Designing a nanobody against a Streptomyces DUF7683 domain-containing protein

A proline in an acidic loop marks this site on a DUF7683 domain-containing protein from Streptomyces, next to strands bearing aromatic and polar side chains. The binder is a nanobody, and both chains are numbered sequentially. All structures and binding effects described here are computed, not measured.

Target sequence, possibly one domain of the protein: MMMVNRKIYAFSKEDESFVNEIQVPEVSPQVLADVLQVNVENVDYVHDIGPAQALFLERLTGQSLDLTRFDYQLTTLGDDDPEAG

Starting nanobody, the first running best: QVQLVESGGGLVQAGGSLRLSCAASGSTKRVLRMGWYRQAPGKERELVAAINLFVGGTYYADSVKGRFTISRDNAKNTVYLQMNSLKPEDTAVYYCAAFSLRYNQWYWGQGTQVTVSS

The two are predicted to dock like this:
Amino acid sequence: MMMVNRKIYAFSKEDESFVNEIQVPEVSPQVLADVLQVNVENVDYVHDIGPAQALFLERLTGQSLDLTRFDYQLTTLGDDDPEAG
Amino acid sequence: QVQLVESGGGLVQAGGSLRLSCAASGSTKRVLRMGWYRQAPGKERELVAAINLFVGGTYYADSVKGRFTISRDNAKNTVYLQMNSLKPEDTAVYYCAAFSLRYNQWYWGQGTQVTVSS
């Protein structure tokens, strides 16, 4: 039983400073791969979030993504990766 | 790109302590994770401890829990590994590693030798 832990990290376009972390709920790797336009074997790499991805991810997370002010990156953390307390 | 410089290794008797430092430089704004790996001769490199630089979470391998502490300088991209109650089986080359979201890749330091004698 191993769980996939995915996060979206937000950075200011103005100075590249970290803004916040958004938890991404469990989602089918196939669905996510389609949204990201990658092969499913690459879904766990770091991906930039563009407008098409943001539409899906806003609905999935319930969080607003402001692509005019922020850059967002999706990444997958393993069991041995540090997590927020 | 990201450059990592370790310091603090050395020879110490069992039961002793050492403190390792790792300074990151270059394009460090999106370094998500820094940590320490170790590799003894003839063994695979293993993760020892890591810290999430944005939210502060930590990870420790079971073999070092309660003895090692990873920490960071809040104002700098520097992490430390405090190593207490050292055992001969902690003998290894310790490598600092950092994962950058900007480059989607890991960066590694040159390694520092830690030798624990009985």

Variant 1. What do Y59L in CDR2 and L101M in CDR3 do together? Result: The modelled interaction gets stronger, and this becomes the running best. L59 lies against target D80 and P82, as tyrosine did. M101 keeps target Y9, V46, T75 and the backbone hydrogen bond to Q73, while trading packing on F11 for packing on Q73. Flexible methionine may fit this surface better, though this variant cannot separate the edits.

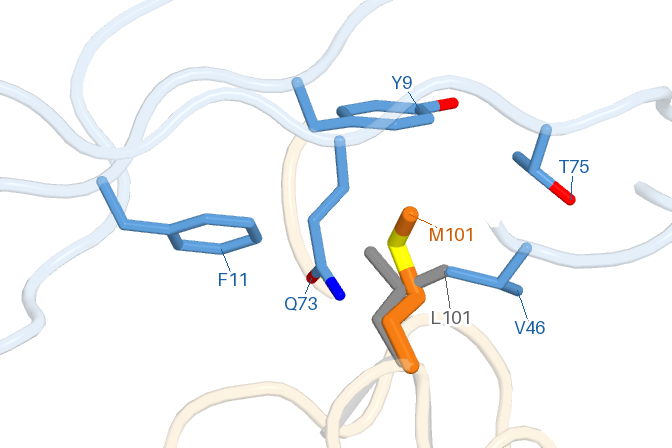
L101M beside target Y9, F11, V46, Q73 and T75, with the old side chain gray, the new one orange and target residues blue. Throughout, dashed lines are the polar contacts of just the one model drawn; the text counts only contacts that most of the models share.

Variant 2. What follows from adding a hydroxyl in CDR2 with F54Y? Result: The variant is predicted to bind worse. F54 sits against target Y9, F11 and F18, whereas tyrosine loses Y9. Binder R30 also loses packing on target E16 and Q73. This aromatic patch seems to prefer a wholly nonpolar ring.

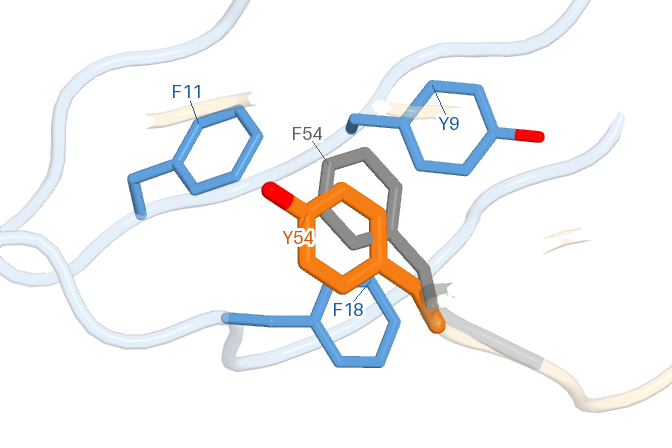
F54Y with target Y9, F11 and F18.

Variant 3. How does CDR2 respond to I51P with F54E? Result: Predicted binding is far worse, and no reliable pose emerges. I51 only grazed target P82, but proline could distort the backbone. Glutamate replaces the ring that met the target's aromatic patch with a charge. Either could be responsible.

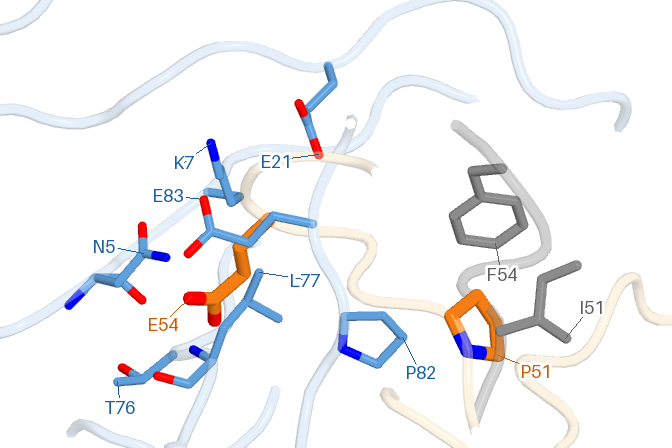
F54E and I51P laid onto the earlier design's pose, near target K7, E21, P82 and E83.

Variant 4. What happens when F99G removes a CDR3 side chain? Result: The modelled interaction gets much weaker. F99 rests on target V46, while glycine makes no lasting contact. Binder R30 also loses its salt bridge to target E16, suggesting that the ring supports the interface beyond its own contact.

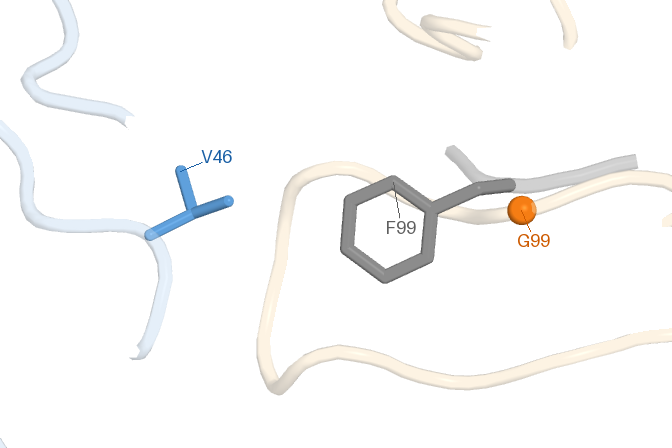
F99G with target V46.

Variant 5. How does leucine compare at that position, in F99L? Result: This variant is predicted to bind far worse. Leucine has no stable contact with the target, and binder N104 loses its hydrogen bond to the backbone of target V46. Being hydrophobic is apparently not enough here, where the ring's size or shape may matter.

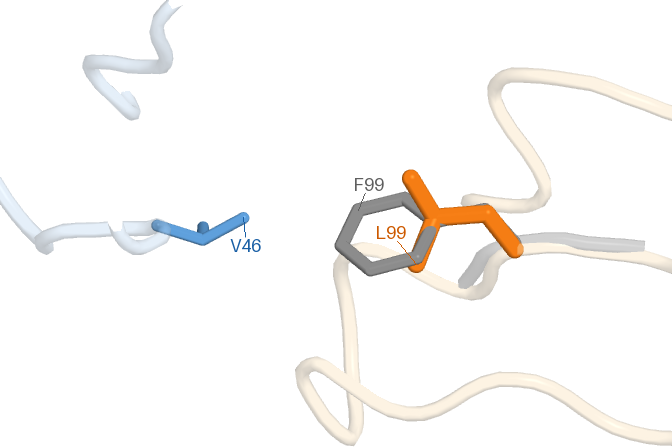
F99L with target V46.

Variant 6. What is the effect of R30L in CDR1 with A50I in CDR2? Result: The modelled interaction is much weaker, with no dependable placement of the binder. R30 formed salt bridges with target E16 and D71 and a hydrogen bond with Q73, which leucine's side chain cannot do. Isoleucine adds bulk where A50 met target P82. Their separate costs are unknown.

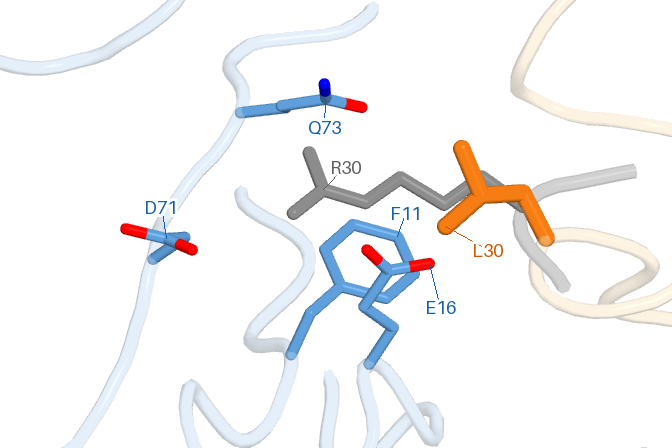
R30L with target F11, E16, D71 and Q73.

Variant 7. What does exchanging positive side chains with R33K in CDR1 do? Result: Predicted binding stays about the same, and the running best stands. Lysine keeps the salt bridge to target D81 but gives up arginine's packing on D80 and P82 and its hydrogen bond to the D80 backbone. Those extra contacts seem to add little.

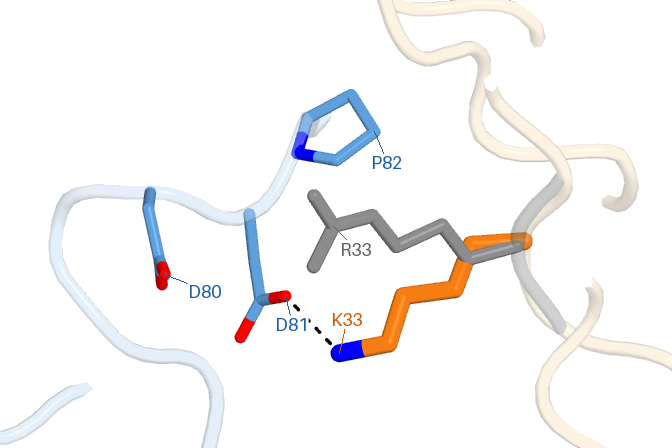
R33K with target D80, D81 and P82.

Variant 8. What happens when L59Y restores the original CDR2 residue? Result: The modelled interaction is essentially unchanged, so L59 stays. Both side chains lie against target D80 and P82, although binder R33 and N52 each lose a hydrogen bond to that loop's backbone. This points to L101M as the main source of the gain in variant 1.

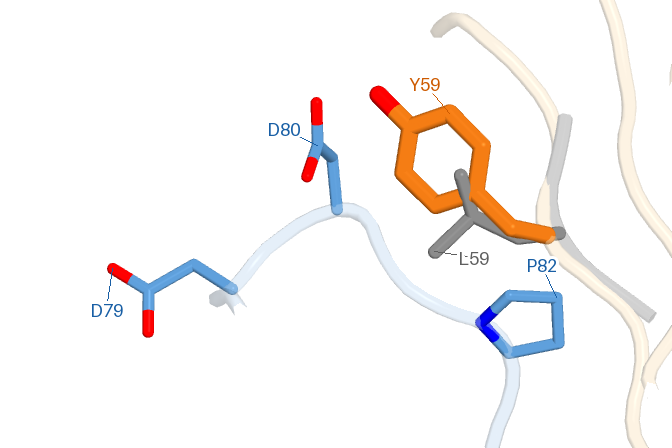
L59Y with target D79, D80 and P82.

Variant 9. How does R33F in CDR1 fare with I51N in CDR2? Result: The variant is predicted to bind about as well as the running best and is not adopted. Phenylalanine gives up the salt bridge and packs against target L77, D81 and P82. N51, like isoleucine, only brushes P82. A positive charge at binder position 33 appears dispensable.

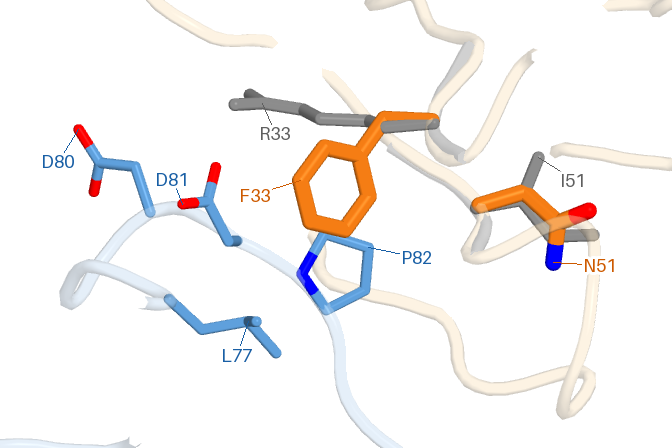
R33F and I51N with target L77, D80, D81 and P82.

Variant 10. What comes of combining L59F in CDR2 with F99L in CDR3? Result: The modelled interaction gets much weaker. F59 keeps the contacts with target D80 and P82, while L99 again loses hold of V46. F99L alone carried a large predicted penalty, so it is probably the cause here.

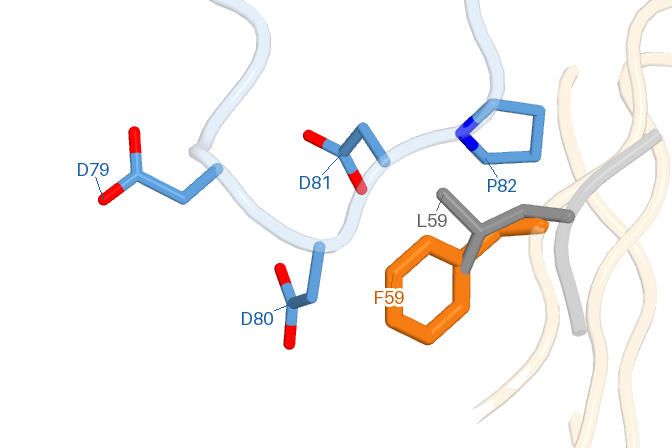
L59F with target D79, D80, D81 and P82.

Variant 11. What does reversing a CDR1 charge with R33E do? Result: The variant is predicted to bind better and becomes the running best. Glutamate still packs on target P82, but it replaces the salt bridge with a negative charge close to D81, which would normally repel. Binder G57 gains a backbone-to-backbone hydrogen bond with target E83. The loop may settle differently, but the contacts do not fully explain the gain.

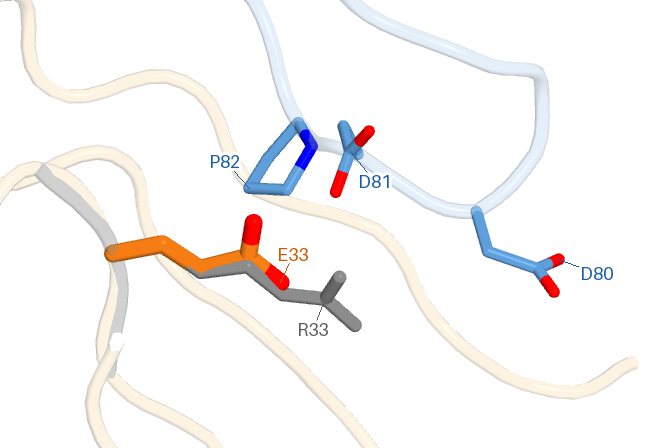
R33E with target D80, D81 and P82.

Variant 12. How do K29R and E33S act together in CDR1? Result: The modelled interaction gets weaker. R29 packs on target E16, as lysine did, and adds a hydrogen bond to the D15 backbone. S33 keeps target P82 and removes the like charge near D81. Both changes look harmless, so the contacts leave this outcome unexplained.

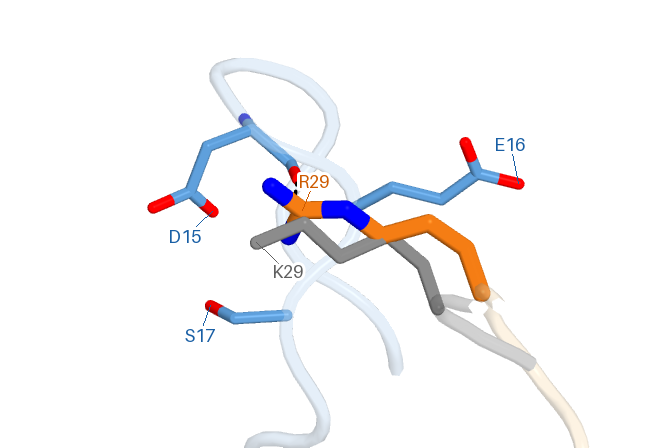
K29R with target D15, E16 and S17.

Variant 13. What follows from G57S in CDR2 with M101V in CDR3? Result: Predicted binding falls sharply, and the binder finds no convincing position. Short, branched valine may be unable to span target Y9, V46, Q73 and T75 as methionine does. Serine could also restrict the backbone where G57 bonded to target E83. Neither edit is tested alone.

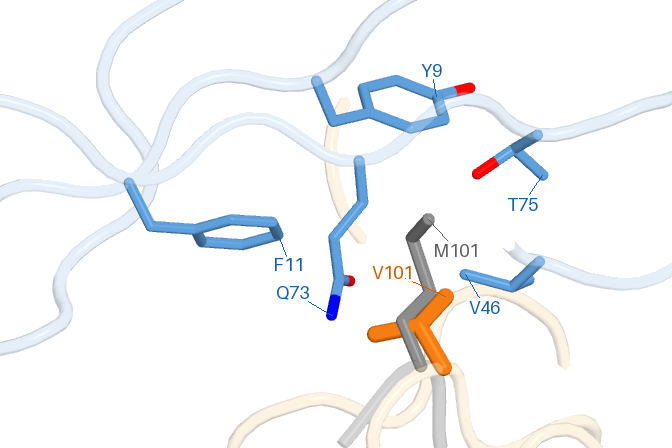
M101V with target Y9, F11, V46, Q73 and T75.

Variant 14. What do F54Q and G56E do to CDR2? Result: The variant is predicted to bind far worse, and its pose is uncertain. Glutamine puts a polar group in place of the ring against target Y9, F11 and F18. Glutamate adds a negative charge where G56 skimmed target E83. The outcome fits a preference for F54 without proving it.

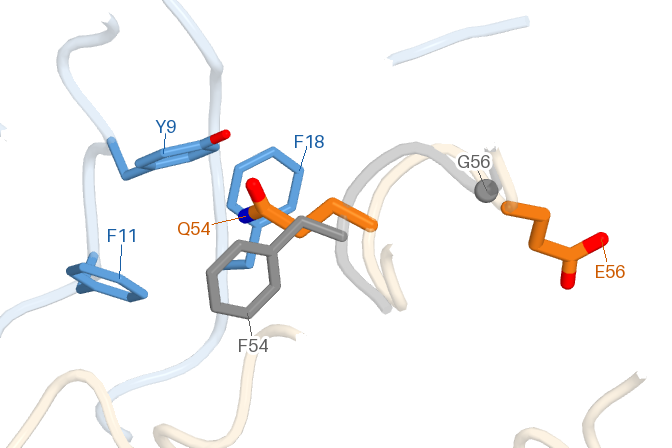
F54Q and G56E laid onto the earlier design's pose, near target Y9, F11 and F18.

Variant 15. How does N52P in CDR2 combine with W106A in CDR3? Result: The modelled interaction weakens greatly, leaving no trustworthy pose. N52 packed on target P82 and hydrogen-bonded to its backbone, a bond proline cannot donate. W106 had only marginal contact with target D81, but its ring may support CDR3. The loss cannot be assigned to one edit.

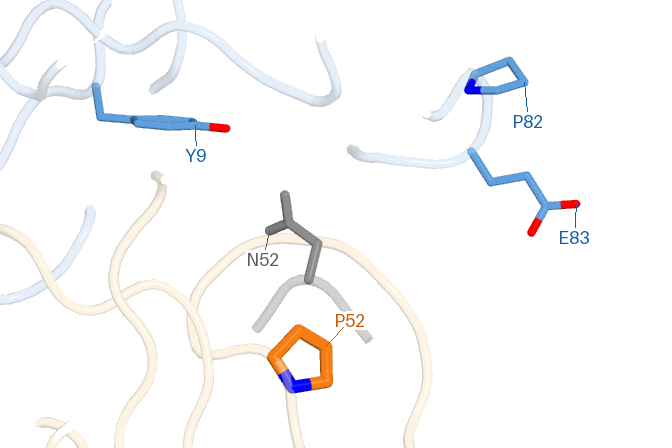
N52P with target Y9, P82 and E83.

Variant 16. What is the effect of V55H in CDR2? Result: Predicted binding is far worse. Valine touches target E21 and A84, whereas histidine gains a hydrogen bond to E21 but loses A84. The bonds from binder N52 and G57 to the backbone of target P82 and E83 also disappear. The larger side chain probably unseats CDR2 from that loop.

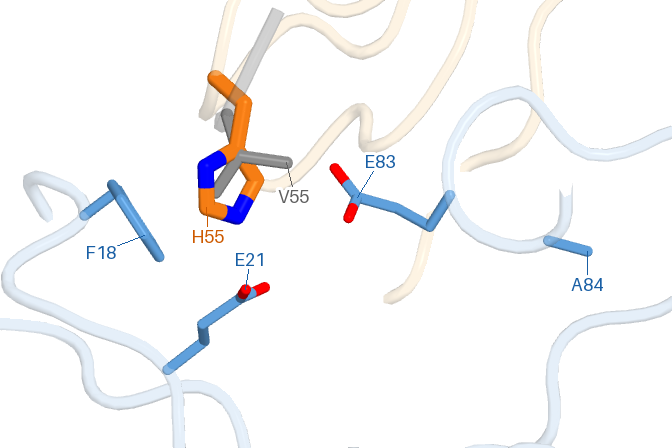
V55H with target F18, E21, E83 and A84.

Variant 17. What happens with F99M and N104A in CDR3? Result: The modelled interaction gets much weaker. M99 hardly reaches target V46, and A104 still packs there but loses asparagine's hydrogen bond to its backbone. Binder R30 loses its salt bridge to target E16. The edits are not separated, though the outcome matches the other replacements of F99.

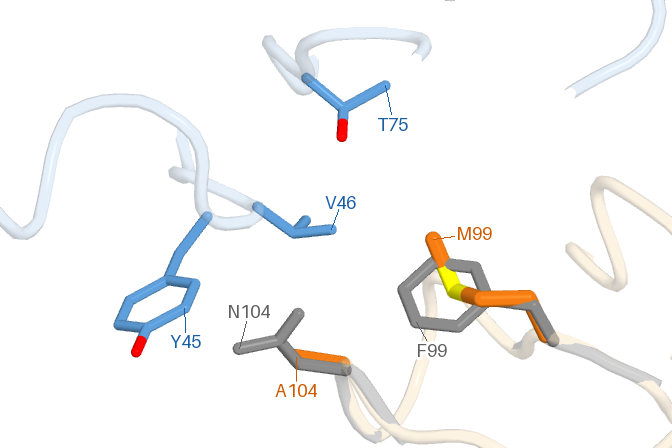
N104A and F99M with target Y45, V46 and T75.

The overall best is variant 11, which carries R33E, Y59L and L101M. It is predicted to bind far better than the starting nanobody, and its modelled interface is confident.

Final sequence: QVQLVESGGGLVQAGGSLRLSCAASGSTKRVLEMGWYRQAPGKERELVAAINLFVGGTLYADSVKGRFTISRDNAKNTVYLQMNSLKPEDTAVYYCAAFSMRYNQWYWGQGTQVTVSS

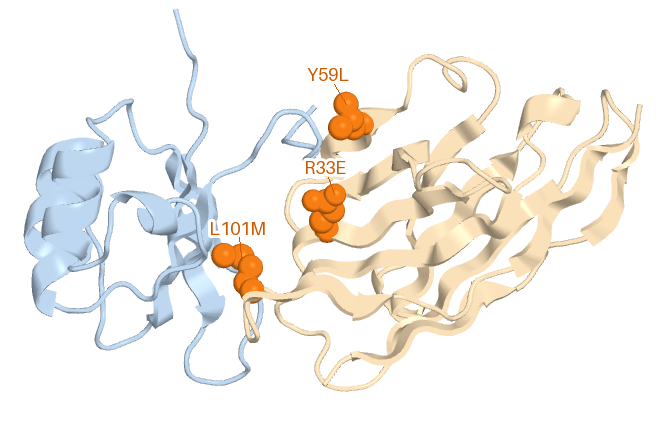
The final complex, with the target pale blue, the binder pale orange and side chains that differ from the start as orange spheres.

What does this target want from a binder? On the strands and around target V46, the predictions favor phenylalanine at binder position 54 against target Y9, F11 and F18, phenylalanine at 99 against V46, and flexible methionine at 101. They also support keeping binder R30 for target E16, D71 and Q73, and N104 for the V46 backbone, though both are changed only in paired edits.

Along the target's acidic loop, the predictions favor compact valine at binder position 55 and preserving the bonds from binder N52 and G57 to the backbone of target P82 and E83. Binder position 59 accepts leucine or tyrosine, and position 33 does best with glutamate despite nearby target D81. They disfavor polar replacements at 54, loss of the ring at 99 and histidine at 55, and they caution against prolines in CDR2 or choosing a residue on charge pairing alone.